Our target is 8-oxo-dGTP diphosphatase from a Deltaproteobacteria bacterium, an enzyme that clears an oxidized nucleotide before it can enter DNA.

Target sequence: MKTLVVTAGLIRDGSQRVLLAKRSEGRFKGCWEFPGGKLEEDESPEDCLRRELREELGVEVTVEGIEEAVWMPYGEFNLLLLLYRCELKAGEPRPLGCDGVRWFRPEELEGLEMPPADVEVARRLRNRWASAAG

The site is a stretch of strands carrying T3, I66 to W71, L80 and L82, bordered by a loop with L39 to E41 and helices with E46 and R124.

We begin with this helical, 80-residue minibinder: GEREALEALLEELIEEVEPEDKRQILKVVLSLVKNEDFDKALKVLKMFKPSVSDEEELKKRIENVIDMVEEIIEERRRAR

The two are predicted to dock like this:
């Protein structure tokens, strides 16, 4: 069974919001997701993510480390979603490869229409952030 | 040390594994190991292992990598 490897960025601002992008096409069109894309041949995950964020949002980021990893079985293939902690270096996010870009507060992620893997990522992040605050 | 041996084994596997999706996953594990994120490396390896169940040689090598990562995690837990 094949596994699709997808890299995505966790980008936060000074107000602890997270940046999401609205999917413009495909299976989850109209869903909000962590911005990123499919890992391609002969490319490191970090280079993939820098490339995808540049293409999709027009921004440059520093890629720090993996914050979360979610394995989602879809029956005919598996998805490995890798969420990297990113710091915005340059540029203002624009919807260059998606239907929208928006900053969300953590509490707004609950109930947001997101692909199943992104829902699970969001759940884990909110739980981790709640524990760290306590 | 153990980390250097782990990195070398992963680099060897990456060069030898032919299906691109499996190679990509091993590159992810290597990146995690280099960043000393051993808990997440173990998580990805355990998620990956069932996908190679029909490749006995690769399966054994992945089990070896898992064991090495688990040993590093145990050593670091004791050192704290």
């Amino acid at each position: 069974m094949k596994t699709l490897v997808v890299t995505a960025g966790l980008i936060r601002d000074g107000s602890q919001r997270v940046l999401l992008a609205k999917r413009s096409e495909g299976r989850f069109k109209g869903c909000w997701e962590f911005p990123g894309g499919k890992l391609e041949e002969d490319e490191s995950p970090e280079d993939c993510l820098r490339r995808e964020l540049r293409e999709e949002l027009g921004v440059e980021v520093t890629v720090e480390g993996i914050e979360e990893a979610v394995w989602m079985p879809y029956g005919e293939f598996n998805l490995l979603l890798l969420l990297y902690r990113c710091e915005l270096k340059a540029g203002e996010p624009r919807p260059l490869g998606c239907d929208g870009v928006r900053w969300f507060r953590p509490e707004e992620l609950e109930g947001l229409e997101m692909p199943p893997a992104d829902v699970e990522v969001a759940r884990r992040l909110r739980n981790r952030w709640a524990s760290a605050a306590g | 040390g153990e980390r250097e041996a782990l990195e070398a084994l992963l680099e060897e596997l990456i060069e030898e594994v032919e299906p691109e999706d499996k190679r990509q996953i091993l590159k992810v594990v290597l990146s995690l190991v280099k960043n000393e994120d051993f808990d997440k490396a173990l998580k990805v390896l355990k998620m990956f292992k069932p996908s190679v169940s029909d490749e006995e040689e690769l399966k054994k090598r992945i089990e070896n990598v898992i064991d090495m990562v688990e040993e590093i995690i145990e050593e670091r837990r004791r050192a704290r």

Every structure and binding effect here comes from computation, not from the bench. Each step modifies the best design so far, the parent. Substitutions always belong to the binder.

## Step 1: S31P+N35D

Both positions lie in helix 2 of the starting design, which has no reliable placement on the target. Versus the parent, S31P+N35D is predicted to bind worse. It also lacks a dependable pose, and proline may disrupt the helix.

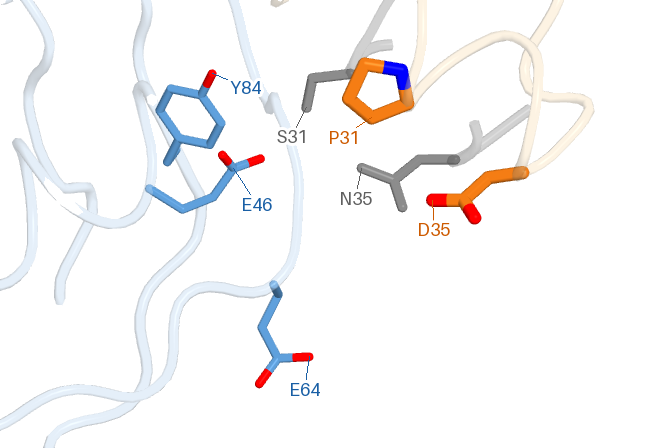
S31P+N35D near target E46, E64 and Y84, with old side chains gray, new ones orange and target residues blue. Only one of the repeated predictions is pictured each time, with dashes for its possible hydrogen bonds; the description keeps to bonds found in a majority of the models.

## Step 2: D21L+I25R

We stay in helix 2, with no established contacts to lose. In the model, D21L+I25R renders the binder less sticky toward the target. Placement remains uncertain, so contacts cannot tell us why.

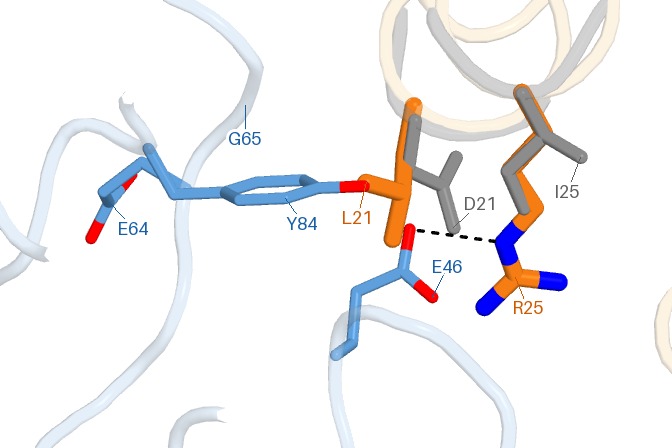
D21L+I25R near target E46, E64, G65 and Y84, with the old binder laid onto the new pose.

## Step 3: D21Q+V28M

Neither of these helix 2 residues has a known partner yet. The predicted verdict on D21Q+V28M is reduced binding. Again there is no trustworthy interface to interpret, and we keep the starting design.

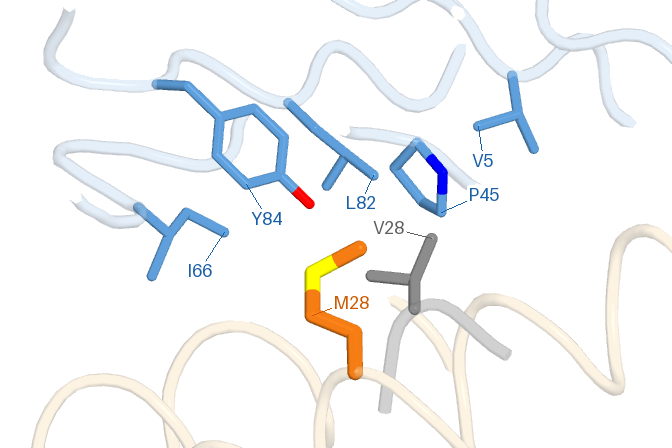
V28M near target V5, P45, I66, L82 and Y84.

## Step 4: Q24L+I25V

Next come neighbors in helix 2, likewise without defined contacts. The Q24L+I25V variant shows better predicted binding and becomes the parent. Now we have a credible pose: L24 rests against target L39 and E41, and V25 against T3. Replacing a polar amide with leucine plausibly supplies a hydrophobic anchor, though the shorter V25 may contribute too.

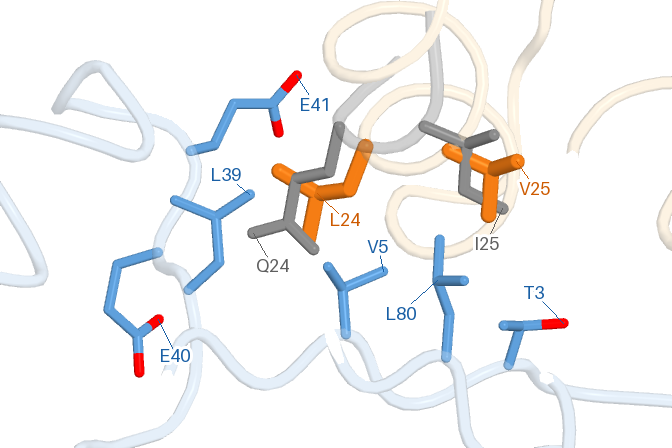
Q24L+I25V with target T3, V5, L39, E40, E41 and L80.

## Step 5: R23K+F48Y

R23, in helix 2, forms a salt bridge with target E41, while F48, in helix 3, leans on target W71. Versus the parent, R23K+F48Y is predicted to bind far worse. The pose becomes unreliable. Lysine keeps the charge, so we might suspect tyrosine's added hydroxyl, but the pair cannot settle that.

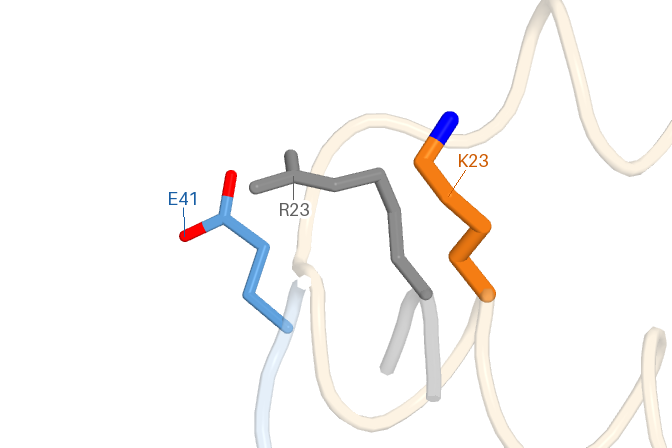
R23K beside target E41.

## Step 6: K27E+S51L

K27, in helix 2, makes a salt bridge to target E41 and hydrogen-bonds to its backbone. S51, in helix 3, grazes target N78. In the model, K27E+S51L renders the binder much less sticky. No clear placement survives. Reversing the charge probably repels E41, and leucine may be too bulky at 51.

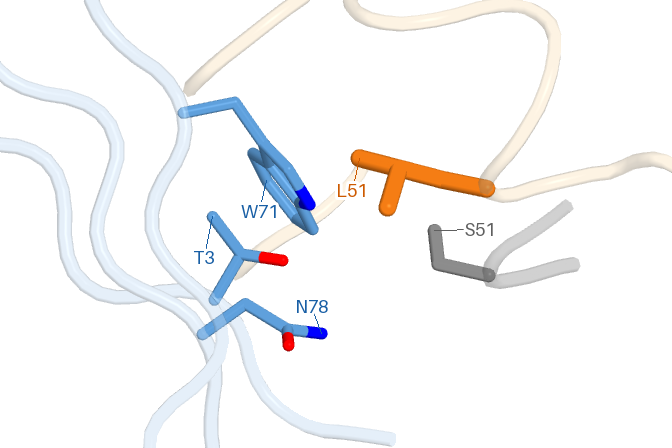
S51L near target T3, W71 and N78.

## Step 7: D21E+F48Y

D21 touches target K2 and hydrogen-bonds to the backbone of T3, and F48 meets W71. The predicted verdict on D21E+F48Y is reduced binding. The model no longer places the binder convincingly. Glutamate's extra length could spoil the backbone bond, or F48Y could be responsible.

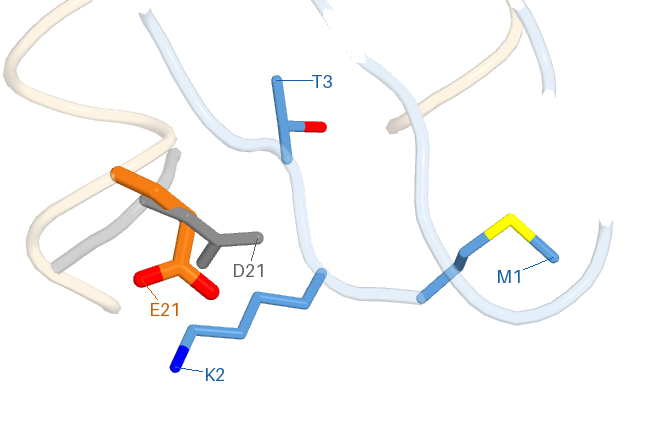
D21E near target M1, K2 and T3.

## Step 8: E20N+M47I

E20, in helix 2, sits against target E41 despite their shared charge. M47, in helix 3, contacts target W71. The E20N+M47I variant shows poorer predicted binding, and its pose is uncertain. Removing a repulsion should help, so perhaps short, branched isoleucine cannot reach W71 as methionine does.

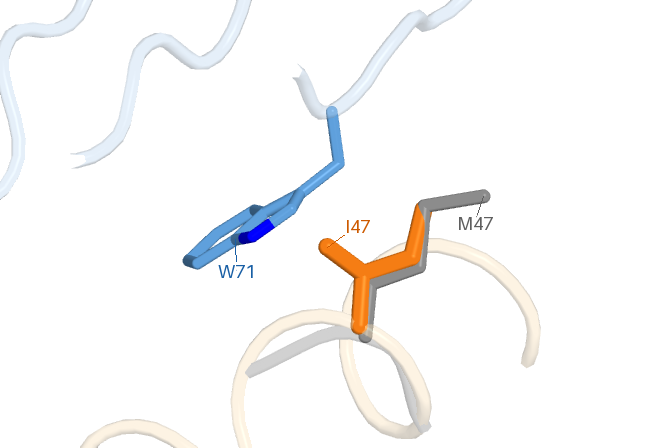
M47I near target W71, with the variant laid onto the earlier design's pose.

## Step 9: R23M+L32M

Here we alter R23, the salt-bridge partner of target E41, and L32, which meets target I66 from helix 2. Versus the parent, R23M+L32M is predicted to bind about equally well, so the parent stays. The methionines still touch E41 and I66 respectively, and binder K43 is no longer close to the like-charged target R124. The R23 salt bridge looks dispensable, unless these changes offset each other.

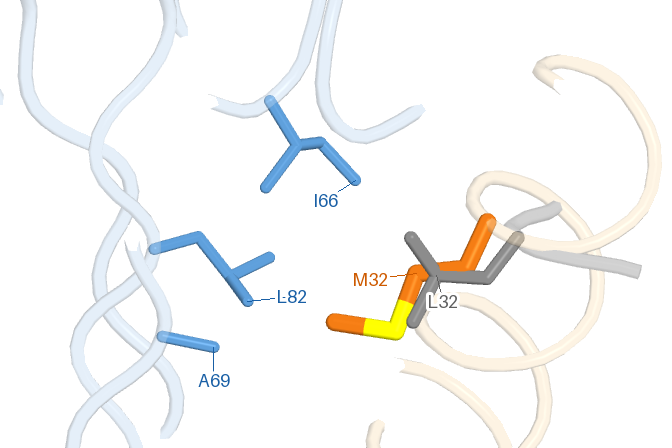
L32M with target I66, A69 and L82.

## Step 10: V44A+F48Y

In helix 3, V44 contacts target L80 and F48 contacts W71. In the model, V44A+F48Y renders the binder less sticky. We lose the defined pose. Alanine may leave a gap beside L80, but the recurring F48Y is also a suspect.

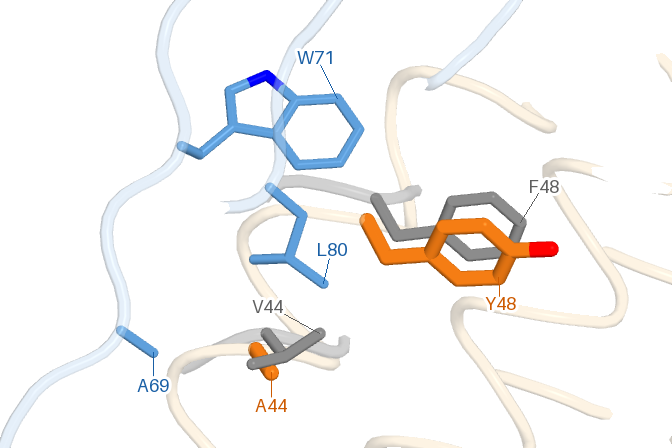
V44A+F48Y near target A69, W71 and L80.

## Step 11: E20P+S51A

E20 lies against target E41, and S51 just reaches N78. The predicted verdict on E20P+S51A is essentially unchanged binding, and neither is kept. P20 only brushes E41, while A51 meets target W71. Proline is probably tolerated because it sits at the start of the helix, and alanine because it is small.

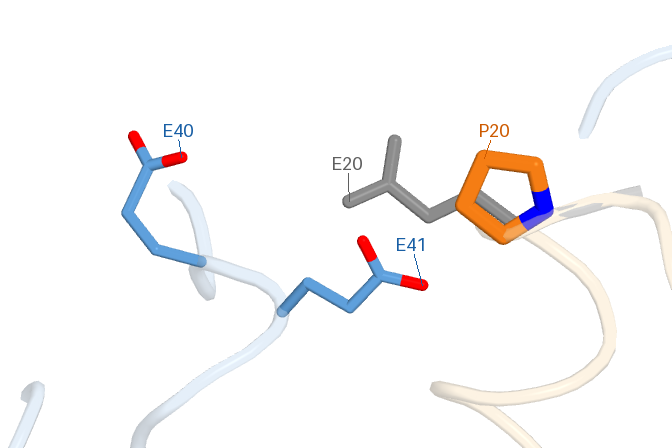
E20P near target E40 and E41.

## Step 12: K40M+E55D

K40, in helix 3, lies along target I66 and E67. E55, in a loop, has no lasting target contact. The K40M+E55D variant shows far better predicted binding and becomes the parent.

M40 nestles against I66 and E68, while D55 stays off the interface. Contacts shift elsewhere: binder K43 gains a salt bridge to E68, M47 reaches A69, V25 moves from T3 to L80, and V44 leaves L80. An uncharged chain probably suits the greasy I66 better and lets the helix reseat, although we cannot exclude a role for E55D.

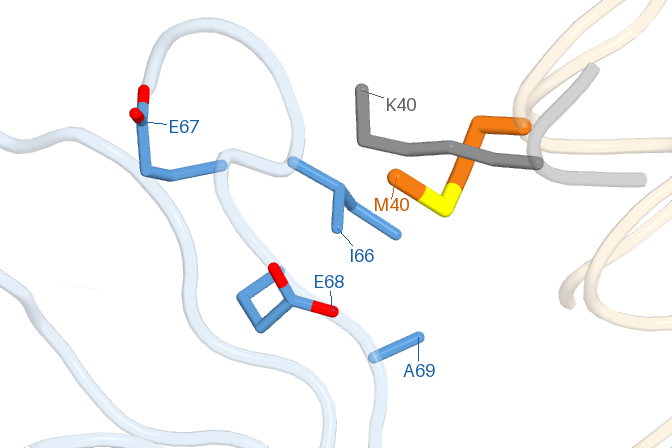
K40M with target I66, E67, E68 and A69.

## Step 13: L24R+D37Q

L24 rests against target L39 and E41, and the loop residue D37 skims target I66. Versus the parent, L24R+D37Q is predicted to bind far worse. Yet R24 touches L39 and hydrogen-bonds to its backbone, while Q37 touches G65 and bonds to the backbone of I66. Notice that R24 forms no salt bridge with E41. The new hydrogen bonds may not repay the cost of putting a charge where leucine fitted.

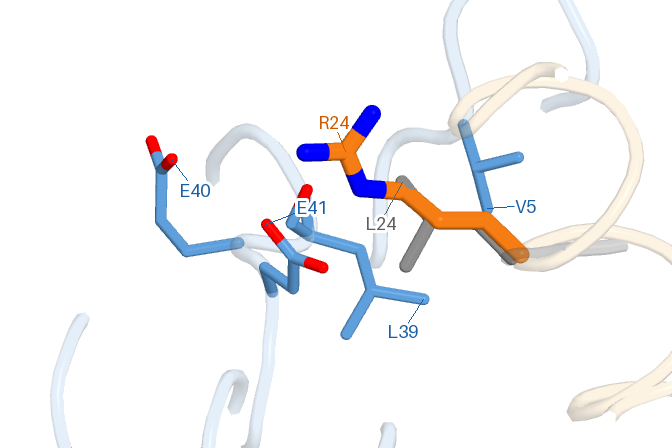
L24R with target V5, L39, E40 and E41.

## Step 14: E20P+N35R

E20 still adjoins target E41, and N35, late in helix 2, makes glancing contact with target E46. In the model, E20P+N35R leaves the binder about as sticky as before, so we keep the parent. P20 has little contact with E41, and R35 forms a salt bridge with E46. At the rim, water probably competes with such a pairing.

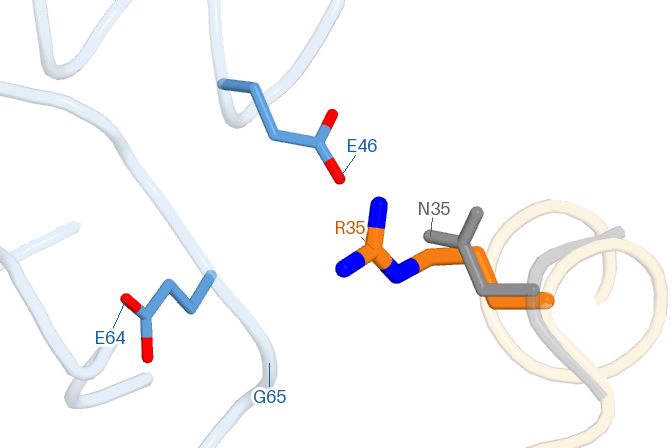
N35R near target E46, E64 and G65.

## Step 15: M47Y+E56P

M47 touches target A69 and W71, while E56, in helix 4, has no persistent partner on the target. The predicted verdict on M47Y+E56P is improved binding, and this becomes the parent.

Y47 lies across A69, V70 and W71, hydrogen-bonding to the A69 backbone and to target R124. Binder D37 settles against I66 and M40 reaches A69, though F48 largely leaves W71. Tyrosine's broad ring and polar tip plausibly explain the gain. P56 stays off the interface but could steady the start of its helix.

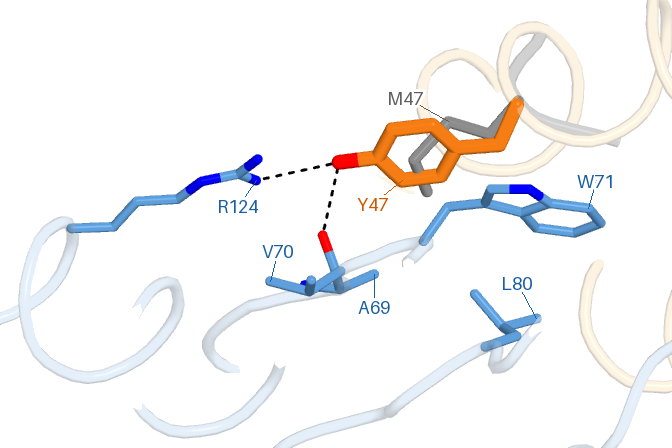
M47Y with target A69, V70, W71, L80 and R124.

## Step 16: Y47F+F48Y

Y47 spans target A69 to W71 and bonds to A69 and R124, whereas F48 only grazes W71. The Y47F+F48Y variant shows poorer predicted binding. F47 retains only W71, and Y48 has no stable target contact. New hydrogen bonds from binder K22 to the M1 backbone and from K43 to the A69 backbone do not compensate. The missing hydroxyl at 47 is a likely cause, though F48Y again clouds the comparison.

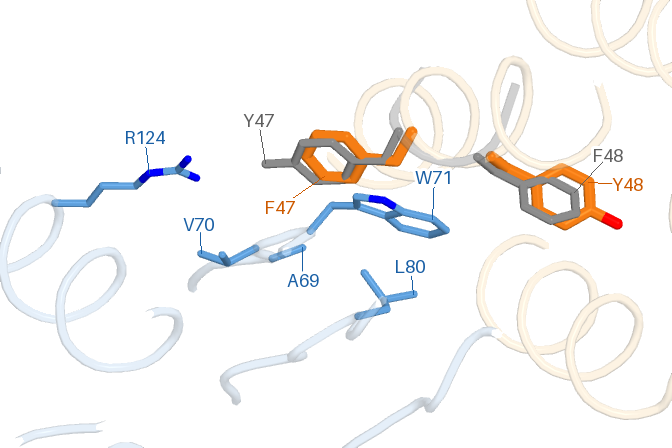
Y47F+F48Y with target A69, V70, W71, L80 and R124.

## What this target wants

The best design comes from step 15, carries Q24L+I25V+K40M+M47Y+E55D+E56P, and is predicted to bind far better than the start.

Its sequence is: GEREALEALLEELIEEVEPEDKRLVLKVVLSLVKNEDFDMALKVLKYFKPSVSDDPELKKRIENVIDMVEEIIEERRRAR

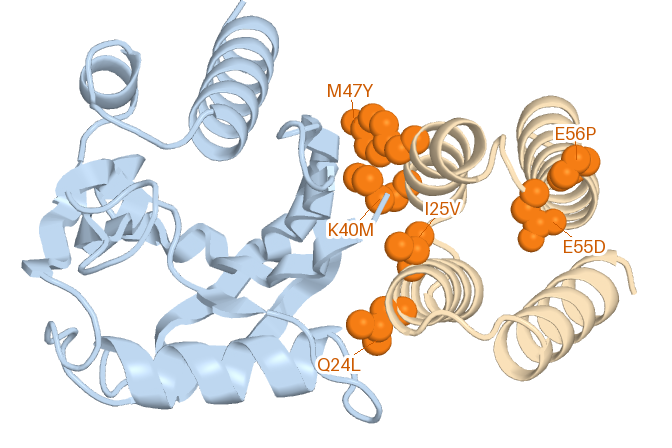
The final complex, target pale blue and binder pale orange, with side chains that differ from the start as orange spheres.

The predictions favor a hydrophobic face on helix 2: L24 against target L39 and E41, V25 against L80, V28 against L82, and leucine or methionine at 32 against I66. On helix 3, they favor methionine at 40 over target I66, E68 and A69, tyrosine at 47 to combine packing with hydrogen bonds to A69 and R124, and a small residue at 51 beside W71. Around these, binder D21 bonds to the T3 backbone and K43 pairs with E68, while positions 20, 23 and 35 appear more forgiving.

The predictions disfavor designs with arginine at 24, glutamate at 27, isoleucine or phenylalanine at 47, tyrosine at 48, or leucine at 51, though each was tried only alongside another substitution. Overall, they favor close hydrophobic fit supported by well-placed hydrogen bonds over extra charge pairs at the rim.